# Side chains at a nanobody interface with NADH dehydrogenase subunit E

We begin with a 125-residue nanobody modelled against NADH dehydrogenase subunit E from Rhodobacterales, its three CDR loops spanning helices and strands of the target.

Target sequence: MRRPLFPVLACALALSACAAPAPPPVLPAGVTEADLGVFRAAVVEAGCRVTNDTEAAVVEARTDLDPARLRGVVEYLGRTGELVDAGPGGFALRTGPCG

Starting nanobody: EVQLVESGGGLVEAGGSLRLSCVASGLTSDILSMAWFRQVPGQEREFVSHILLGGIFTYYADSVKGRFTISRDNAKNAMYLQMNELKPDDTAVYYCAAKAGFTRGVGRDGKYEFWGQGTQVTVSS

Here is the predicted structure of the unmutated complex.
């Protein structure tokens, strides 16, 4: 009895990735996955969108990230598709409770 | 401090194209979003387009949708406005603008802190 060989057929499954997609974004320096969780929760608390100074202040007060890291988080989550455009200079979260 | 310098303006016939550039220098890590505005003498400054630095988030005034395309090259700290199908009504001084800081000016009604000196676009009929 042989062990099942697994698989030379590596279904390599990058199925629809053939169109030379952009490489996945890399977490910003100094930002952890836990920081992303706190950021997402802060956007939920702000009303699922950040479109004015009051909403932005909620997010800044809940996260312990400096402005450069916060901009990096916005860039990262925009590239992953979790944040979408909510108007000139604004964004909205489309995952979790906001999805 | 952030400095913005526009280029690429000029005279073009109606139906033609121009590409504006805006190069940012200084503390560019502080920039959250960038935008293009335009102004005709004697009128208030008009919003044209914006781009959020978190990706490909873009927004356009109704008057330019489908004709203008905003883009960004992060490696060069540059923003571009590709203007196609230009009309005489597009004649204006075009300004590059930027917002800095996370708690300031996110959204449509926010204030832009940094402005370029403008580049003239003239569309002849």
């Amino acid at each position: 009895m042989r062990r099942p060989l697994f698989p030379v057929l590596a279904c390599a499954l990058a199925l629809s990735a053939c169109a030379a997609p952009a490489p996945p974004p890399v977490l910003p320096a100094g930002v952890t996955e836990a920081d992303l969780g706190v950021f997402r929760a802060a956007v939920v608390e702000a009303g699922c969108r950040v479109t004015n100074d009051t909403e932005a202040a909620v997010v800044e007060a809940r996260t312990d990230l400096d402005p450069a890291r916060l901009r990096g988080v916005v860039e990262y989550l925009g590239r992953t598709g979790e944040l979408v455009d909510a108007g000139p200079g604004g964004f909205a979260l489309r995952t979790g409770p906001c999805g | 401090e952030v400095q913005l310098v526009e280029s690429g303006g000029g005279l073009v016939e109606a139906g033609g194209s121009l590409r504006l550039s805006c190069v940012a220098s200084g503390l560019t890590s502080d920039i959250l979003s960038m935008a293009w505005f335009r102004q005709v003498p004697g009128q208030e400054r008009e919003f044209v387009s914006h781009i959020l630095l978190g990706g490909i988030f873009t927004y356009y005034a109704d008057s330019v949708k489908g004709r203008f395309t905003i883009s960004r090259d992060n490696a060069k700290n540059a923003m571009y406005l590709q203007m196609n199908e230009l009309k005489p009504d597009d004649t204006a001084v075009y300004y590059c603008a930027a917002k800095a800081g996370f708690t300031r000016g996110v959204g449509r009604d926010g204030k832009y802190e940094f402005w370029g000196q403008g580049t003239q676009v003239t569309v002849s009929s």

The binder's Phe102, in CDR3, sits among the target's Ala56, Val59, Leu70, Val74 and Phe91, while neighbouring Thr103 hydrogen-bonds to target Glu60. In CDR2, Phe57 covers target Leu83, Val84, Asp85 and Phe91. In CDR1, Leu32 rests against target Arg71.

All structures and outcomes here come from computation, not experiment. Numbering is sequential along each chain, without an antibody scheme. Each candidate carries substitutions in the binder and is compared with the reference, the best design so far.

## Ala100→Leu and Thr103→Ser

Is this CDR3 candidate predicted to be the better binder? No, it is predicted to be worse. Ala100 has no steady target contact, whereas Thr103 bonds to target Glu60. Serine keeps a hydroxyl, but the candidate cannot be placed reliably, so we cannot tell whether that bond survives.

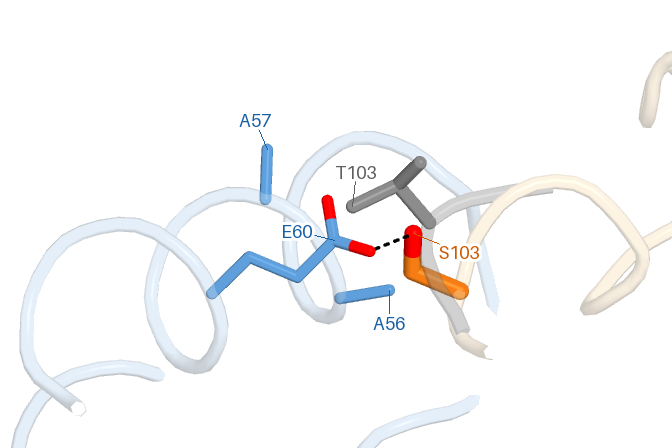
Thr103→Ser near target Ala56, Ala57 and Glu60, with the old side chain gray, the new one orange and target residues blue. Here and below, any dashes link polar atoms that lie close in one sampled model; some don't hold up in repeat predictions, and the text doesn't count them.

## Gly55→Leu and Phe102→Leu

Does this pair weaken or strengthen binding? Neither; predicted binding holds about steady. Leu55 reaches target Val74 and Gly78, where glycine made no lasting contact. Leu102 keeps most of phenylalanine's hydrophobic partners, loses target Val74 and adds a backbone hydrogen bond to target Glu60. Gains and losses may cancel, and we keep the starting design.

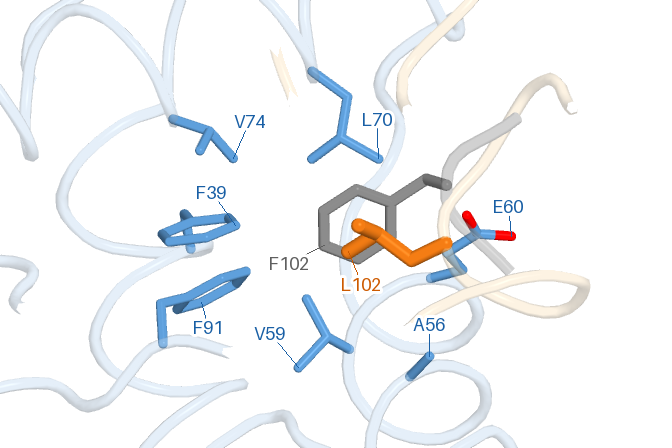
Phe102→Leu among target Ala56, Val59, Glu60, Leu70, Val74 and Phe91.

## Phe57→Tyr and Phe102→Gly

Is this candidate going to bind the target worse? Yes, the prediction is worse, and its position on the target is uncertain. Tyrosine adds a hydroxyl to the ring over the target's strands, while glycine removes the side chain between its helices. Emptying that hydrophobic site is a plausible cost, though neither change is tested alone.

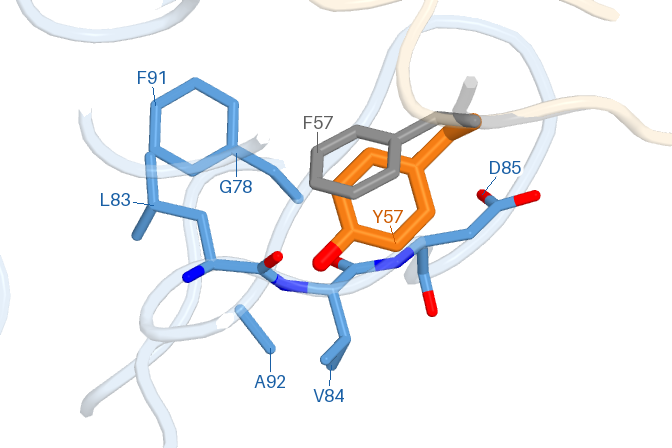
Phe57→Tyr, laid onto the earlier pose, near target Leu83, Val84, Asp85 and Phe91.

## Gly55→Leu, Phe102→Leu and Arg104→Pro

How would these three change engagement with the target? They are predicted to strengthen it greatly. Arg104 only grazes target Asp53, whereas proline lies against the target's Thr51 and Asn52 loop. The binder shifts: Leu55 touches target Val74, Gly78, Leu83 and Phe91, and the backbones of Thr28 and Ile31 bond to target Arg71. Thr103 loses its bond to target Glu60, but Leu102's backbone makes one.

The two leucines alone made little difference, so proline accounts for the gain in their company, perhaps by stiffening CDR3 in a suitable shape. All three carry forward in the new reference.

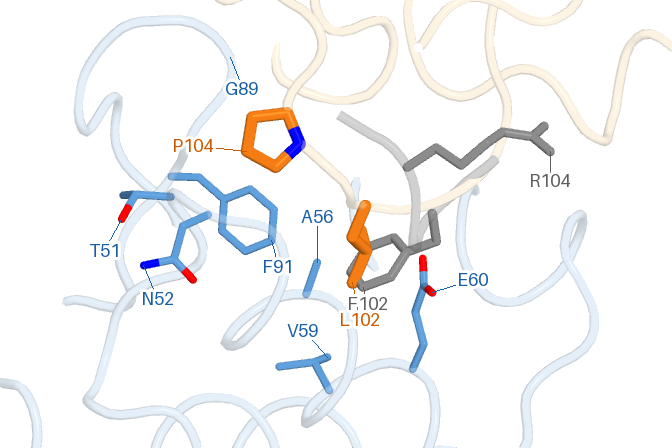
Phe102→Leu and Arg104→Pro with target Thr51, Asn52, Ala56, Val59, Glu60 and Phe91.

## Leu32→Gly and Leu53→Phe

After these substitutions, how well does the nanobody bind? Probably far less well. Glycine gives up Leu32's packing against target Arg71 and Val74. Phe53 extends its contacts from target Arg71 to Val74 and Glu75, but the binder's Arg108 loses a salt bridge to target Asp53. The added ring apparently cannot offset these losses.

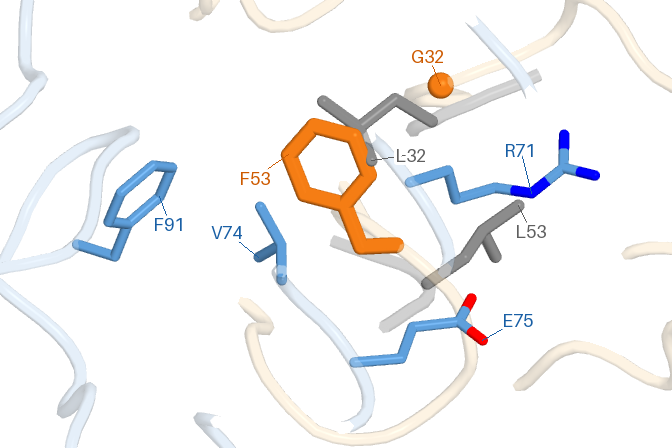
Leu32→Gly and Leu53→Phe beside target Arg71, Val74 and Glu75.

## Ile31→Pro, Phe57→Asn and Tyr59→Phe

Is this candidate predicted to improve on the reference? No, it is predicted to be much worse, with no dependable pose. Proline constrains the backbone where Ile31 bonds to target Arg71. Asparagine removes the ring over the target's strands, and Tyr59, against target Pro88, loses its hydroxyl. Any of these could contribute.

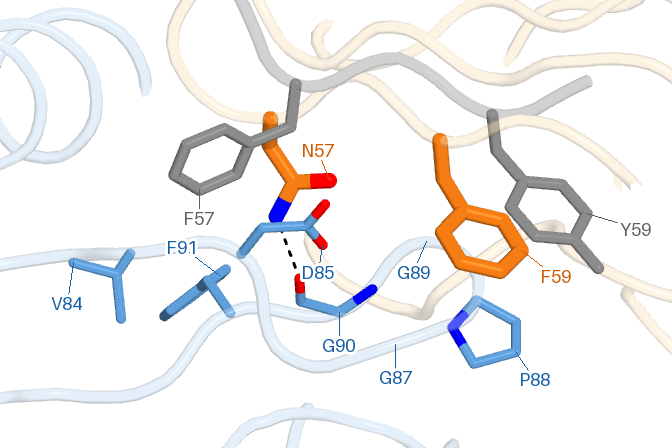
Phe57→Asn and Tyr59→Phe near target Val84, Asp85, Pro88 and Phe91.

## Ile31→Asn and Gly54→Tyr

Do these substitutions weaken or strengthen binding? They weaken it sharply in the prediction, leaving the complex ill-defined. Ile31 bonds to target Arg71 through its backbone, which asparagine could also do. Gly54 only brushes target Val74 and Glu75, and there may be no room for tyrosine.

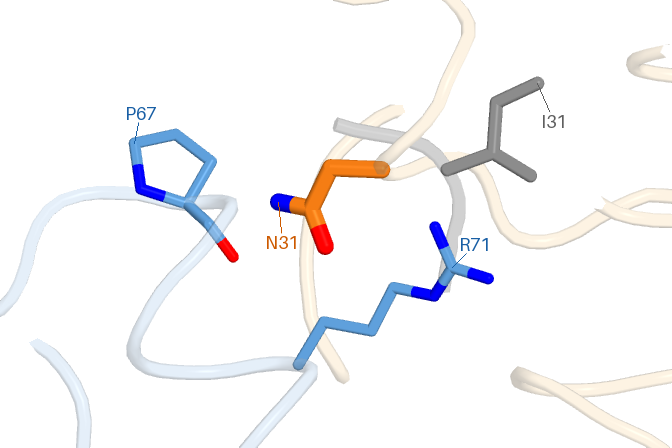
Ile31→Asn near target Pro67 and Arg71.

## Gly54→Val and Tyr59→Trp

Is this CDR2 candidate going to bind worse? Yes, far worse by prediction, again without a trustworthy placement. Tryptophan enlarges the ring that meets target Pro88, and valine adds bulk at position 54. CDR2 may need glycine's small size or flexibility, but both replacements of it come with another change.

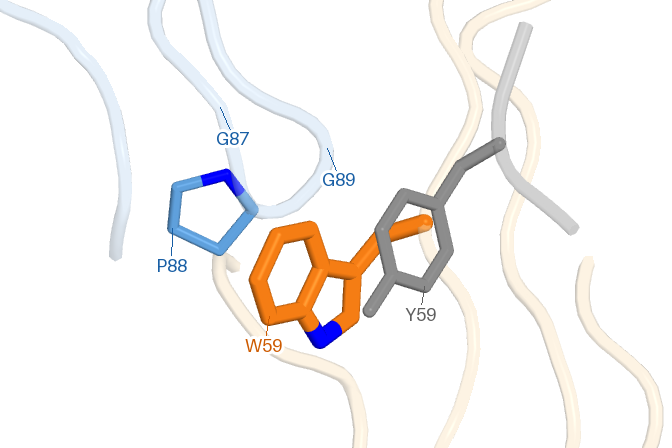
Tyr59→Trp near target Gly87, Pro88 and Gly89.

## Leu53→Val, Leu55→Trp and Arg108→Lys

How would this trio change engagement? It is predicted to weaken it. In a shifted pose, Val53 touches target Arg71, Val74 and Glu75, but Trp55 keeps none of leucine's contacts. The salt bridges from the binder's Arg108 and Lys111 to target Asp53 both disappear, although position 108 remains positive.

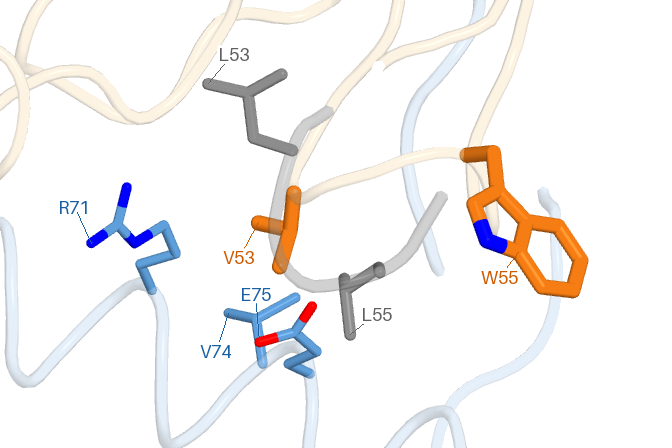
Leu53→Val and Leu55→Trp near target Arg71, Val74 and Glu75, with the old binder laid onto the new pose.

## Leu32→Gly and Lys111→Phe

With these two, how well does the nanobody bind? Probably much less well, and no convincing arrangement emerges. Glycine removes the side chain against target Arg71 and Val74, while phenylalanine cannot make lysine's salt bridge to target Asp53. Both Gly32 candidates fare badly, suggesting that leucine matters.

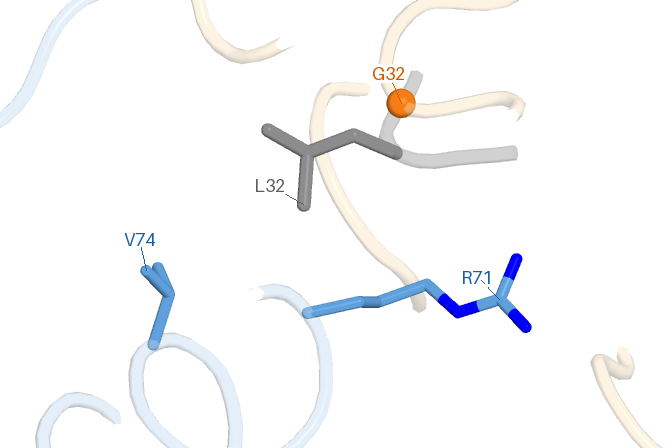
Leu32→Gly beside target Arg71 and Val74.

## Thr28→Ser, Leu102→Ile and Arg108→Gln

Is this the better binder in the model? No, it is predicted to be worse. Ile102 keeps leucine's contacts and adds target Val50. However, Ser28 loses the backbone bond to target Arg71, and neutral Gln108 no longer reaches target Asp53. Those polar losses seem the likelier explanation.

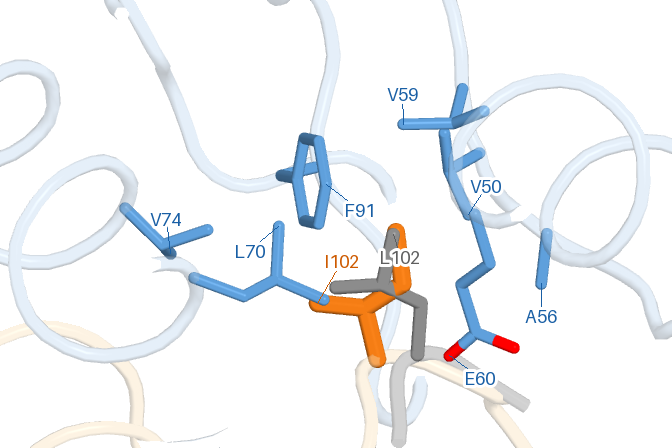
Leu102→Ile among target Val50, Ala56, Val59, Glu60, Leu70 and Phe91.

## Ser29→Asn and Arg108→Val

Does this pair weaken or strengthen binding? The calculation says it weakens it. Asn29, like serine, only skims target Pro67, Ala68 and Arg71. Valine forfeits the salt bridge to target Asp53, and the binder's Thr28 loses its bond to target Arg71. We keep the same reference.

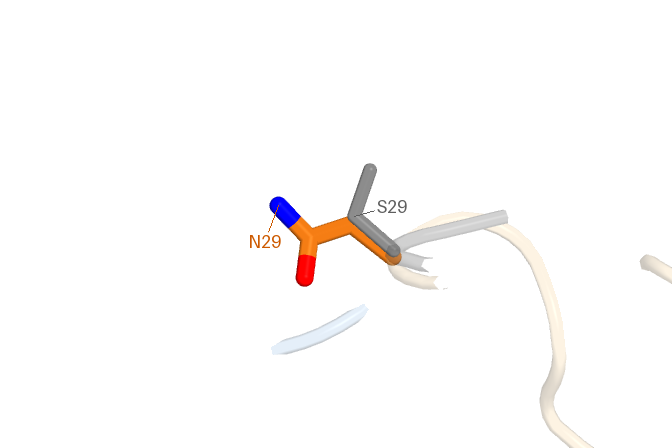
Ser29→Asn, with the old binder laid onto the new pose and no target residue close enough to draw.

## Thr28→Val and Phe57→Ser

Is this candidate going to bind worse? No, it is predicted to bind better. Val28 retains the backbone bond to target Arg71. Ser57 trades broad aromatic packing for close contact and a hydrogen bond with target Asp85, whose carboxylate suits a hydroxyl. The binder's Leu53 gains target Val74 and Glu75, while Leu55 loses Val74 and Gly78. We cannot divide the credit, and both substitutions enter the reference.

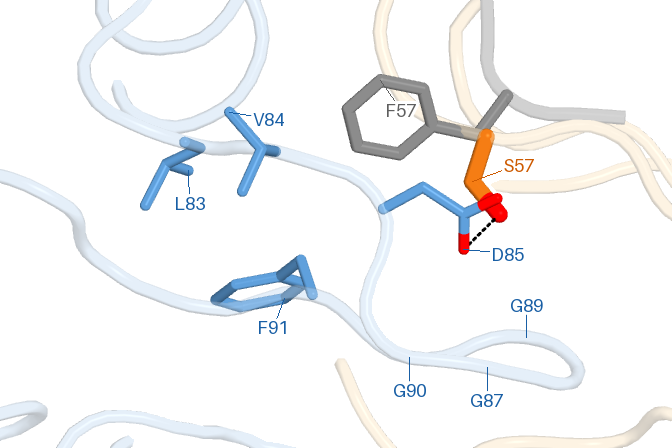
Phe57→Ser near target Leu83, Val84, Asp85 and Phe91.

## Leu53→Met, Pro104→Phe and Arg108→Gln

How would these changes affect engagement? They are expected to weaken it. Met53 loses leucine's snug contact with target Val74 and Glu75. Phe104 leaves target Thr51 and Asn52 for Asp53 and Ala56, and Gln108 drops the salt bridge to Asp53. Renewed hydrophobic contacts from the binder's Leu55 apparently do not compensate.

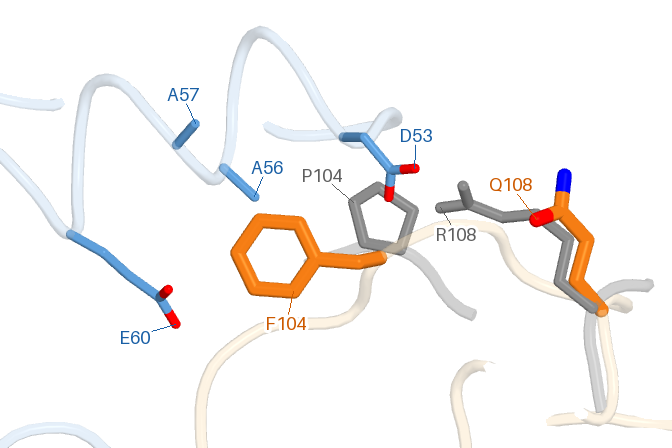
Pro104→Phe and Arg108→Gln near target Asp53, Ala56 and Glu60, with the old binder laid onto the new pose.

## Asp30→Thr and Gly105→Ser

After this pair, how well does the nanobody bind? Probably better than before. Thr30 keeps aspartate's contact with target Pro67 and adds Ala68, a nonpolar patch that may prefer an uncharged neighbour. Ser105, like glycine, makes no steady contact. Meanwhile the binder's Tyr59 takes over from Ser57 in hydrogen-bonding to target Asp85. Neither substitution is isolated, and both carry forward in the reference.

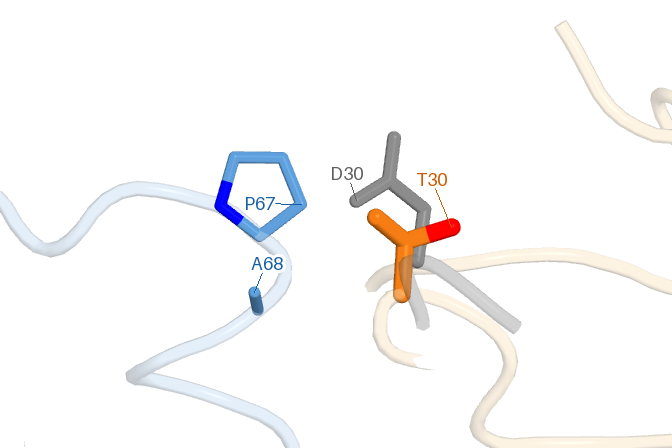
Asp30→Thr beside target Pro67 and Ala68.

## Ser57→Arg, Tyr59→Ile and Pro104→Asn

Is this candidate predicted to be the better binder? No, it is predicted to be far worse, and its docking is unresolved. Arginine puts a long side chain where serine meets target Asp85. Isoleucine cannot reproduce Tyr59's hydrogen bonds to target Asp85 and the Gly87 backbone. Asparagine releases proline's restraint beside target Thr51, Asn52 and Gly89. The three effects cannot be separated.

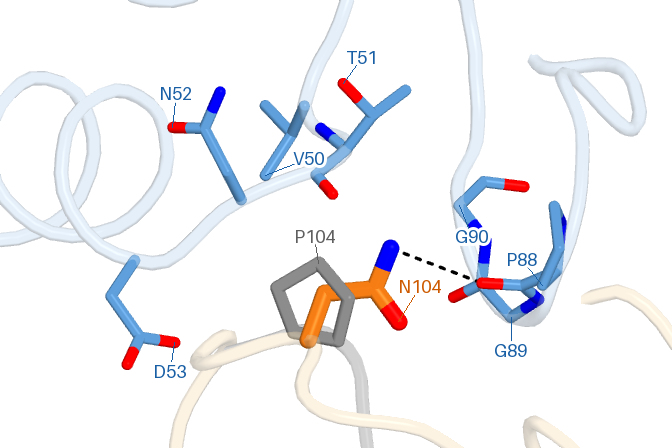
Pro104→Asn near target Thr51, Asn52, Asp53 and Gly89.

## Leu52→Arg and Leu53→Phe

Do these neighbours weaken or strengthen binding? They weaken it, as modelled. Leu52 has little target contact, while Arg52 forms a salt bridge with target Asp85 and bonds to the Gly89 and Gly90 backbones. But Phe53 keeps only target Arg71, losing Val74 and Glu75. The binder's Ser57 also leaves target Asp85, and Leu102 leaves target Ala56. Lost packing may outweigh the new bonds, and the reference stands.

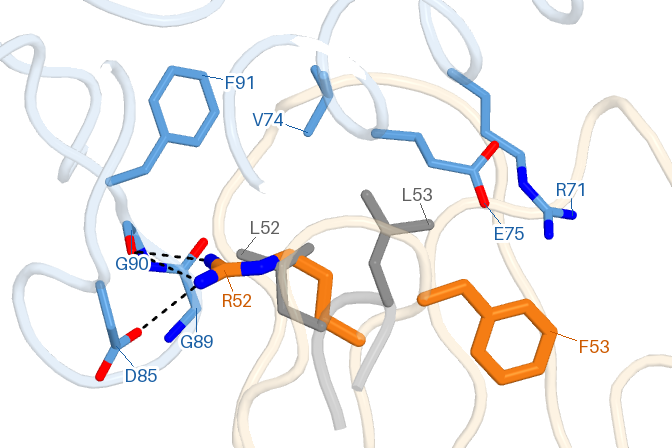
Leu52→Arg and Leu53→Phe near target Arg71, Val74, Glu75, Asp85, Gly89 and Gly90.

## What the target asks of a binder

The best design combines Thr28→Val, Asp30→Thr, Gly55→Leu, Phe57→Ser, Phe102→Leu, Arg104→Pro and Gly105→Ser. It is predicted to bind far better than the start, with a confidently modelled interface.

Final sequence: EVQLVESGGGLVEAGGSLRLSCVASGLVSTILSMAWFRQVPGQEREFVSHILLGLISTYYADSVKGRFTISRDNAKNAMYLQMNELKPDDTAVYYCAAKAGLTPSVGRDGKYEFWGQGTQVTVSS

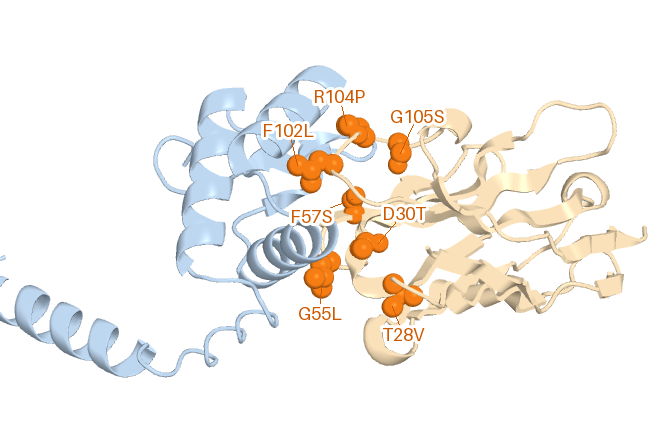
The final complex, with the target pale blue, the binder pale orange and side chains that differ from the start as orange spheres.

In CDR3, the predictions favor a hydrophobic side chain such as Leu102 among target Ala56, Val59, Leu70 and Phe91, with its backbone bonded to target Glu60. Pro104, against the target's Thr51 and Asn52 loop, has the clearest individual support. Positive Arg108 and Lys111 pair with target Asp53, and every candidate replacing either fares worse.

Along the target's Pro67 to Glu75 helix, they favor uncharged Thr30, a backbone bond from Ile31 to target Arg71, and aliphatic packing from Leu32, Leu53 and Leu55. Around target Asp85, they favor small Ser57 beside Tyr59, which offers both a ring and a hydroxyl.

They disfavor glycine at binder positions 32 and 102, added bulk at 54, large aromatics at 53 and 55, and replacing Tyr59. Because these changes all come in combinations, each is a caution rather than a firm rule.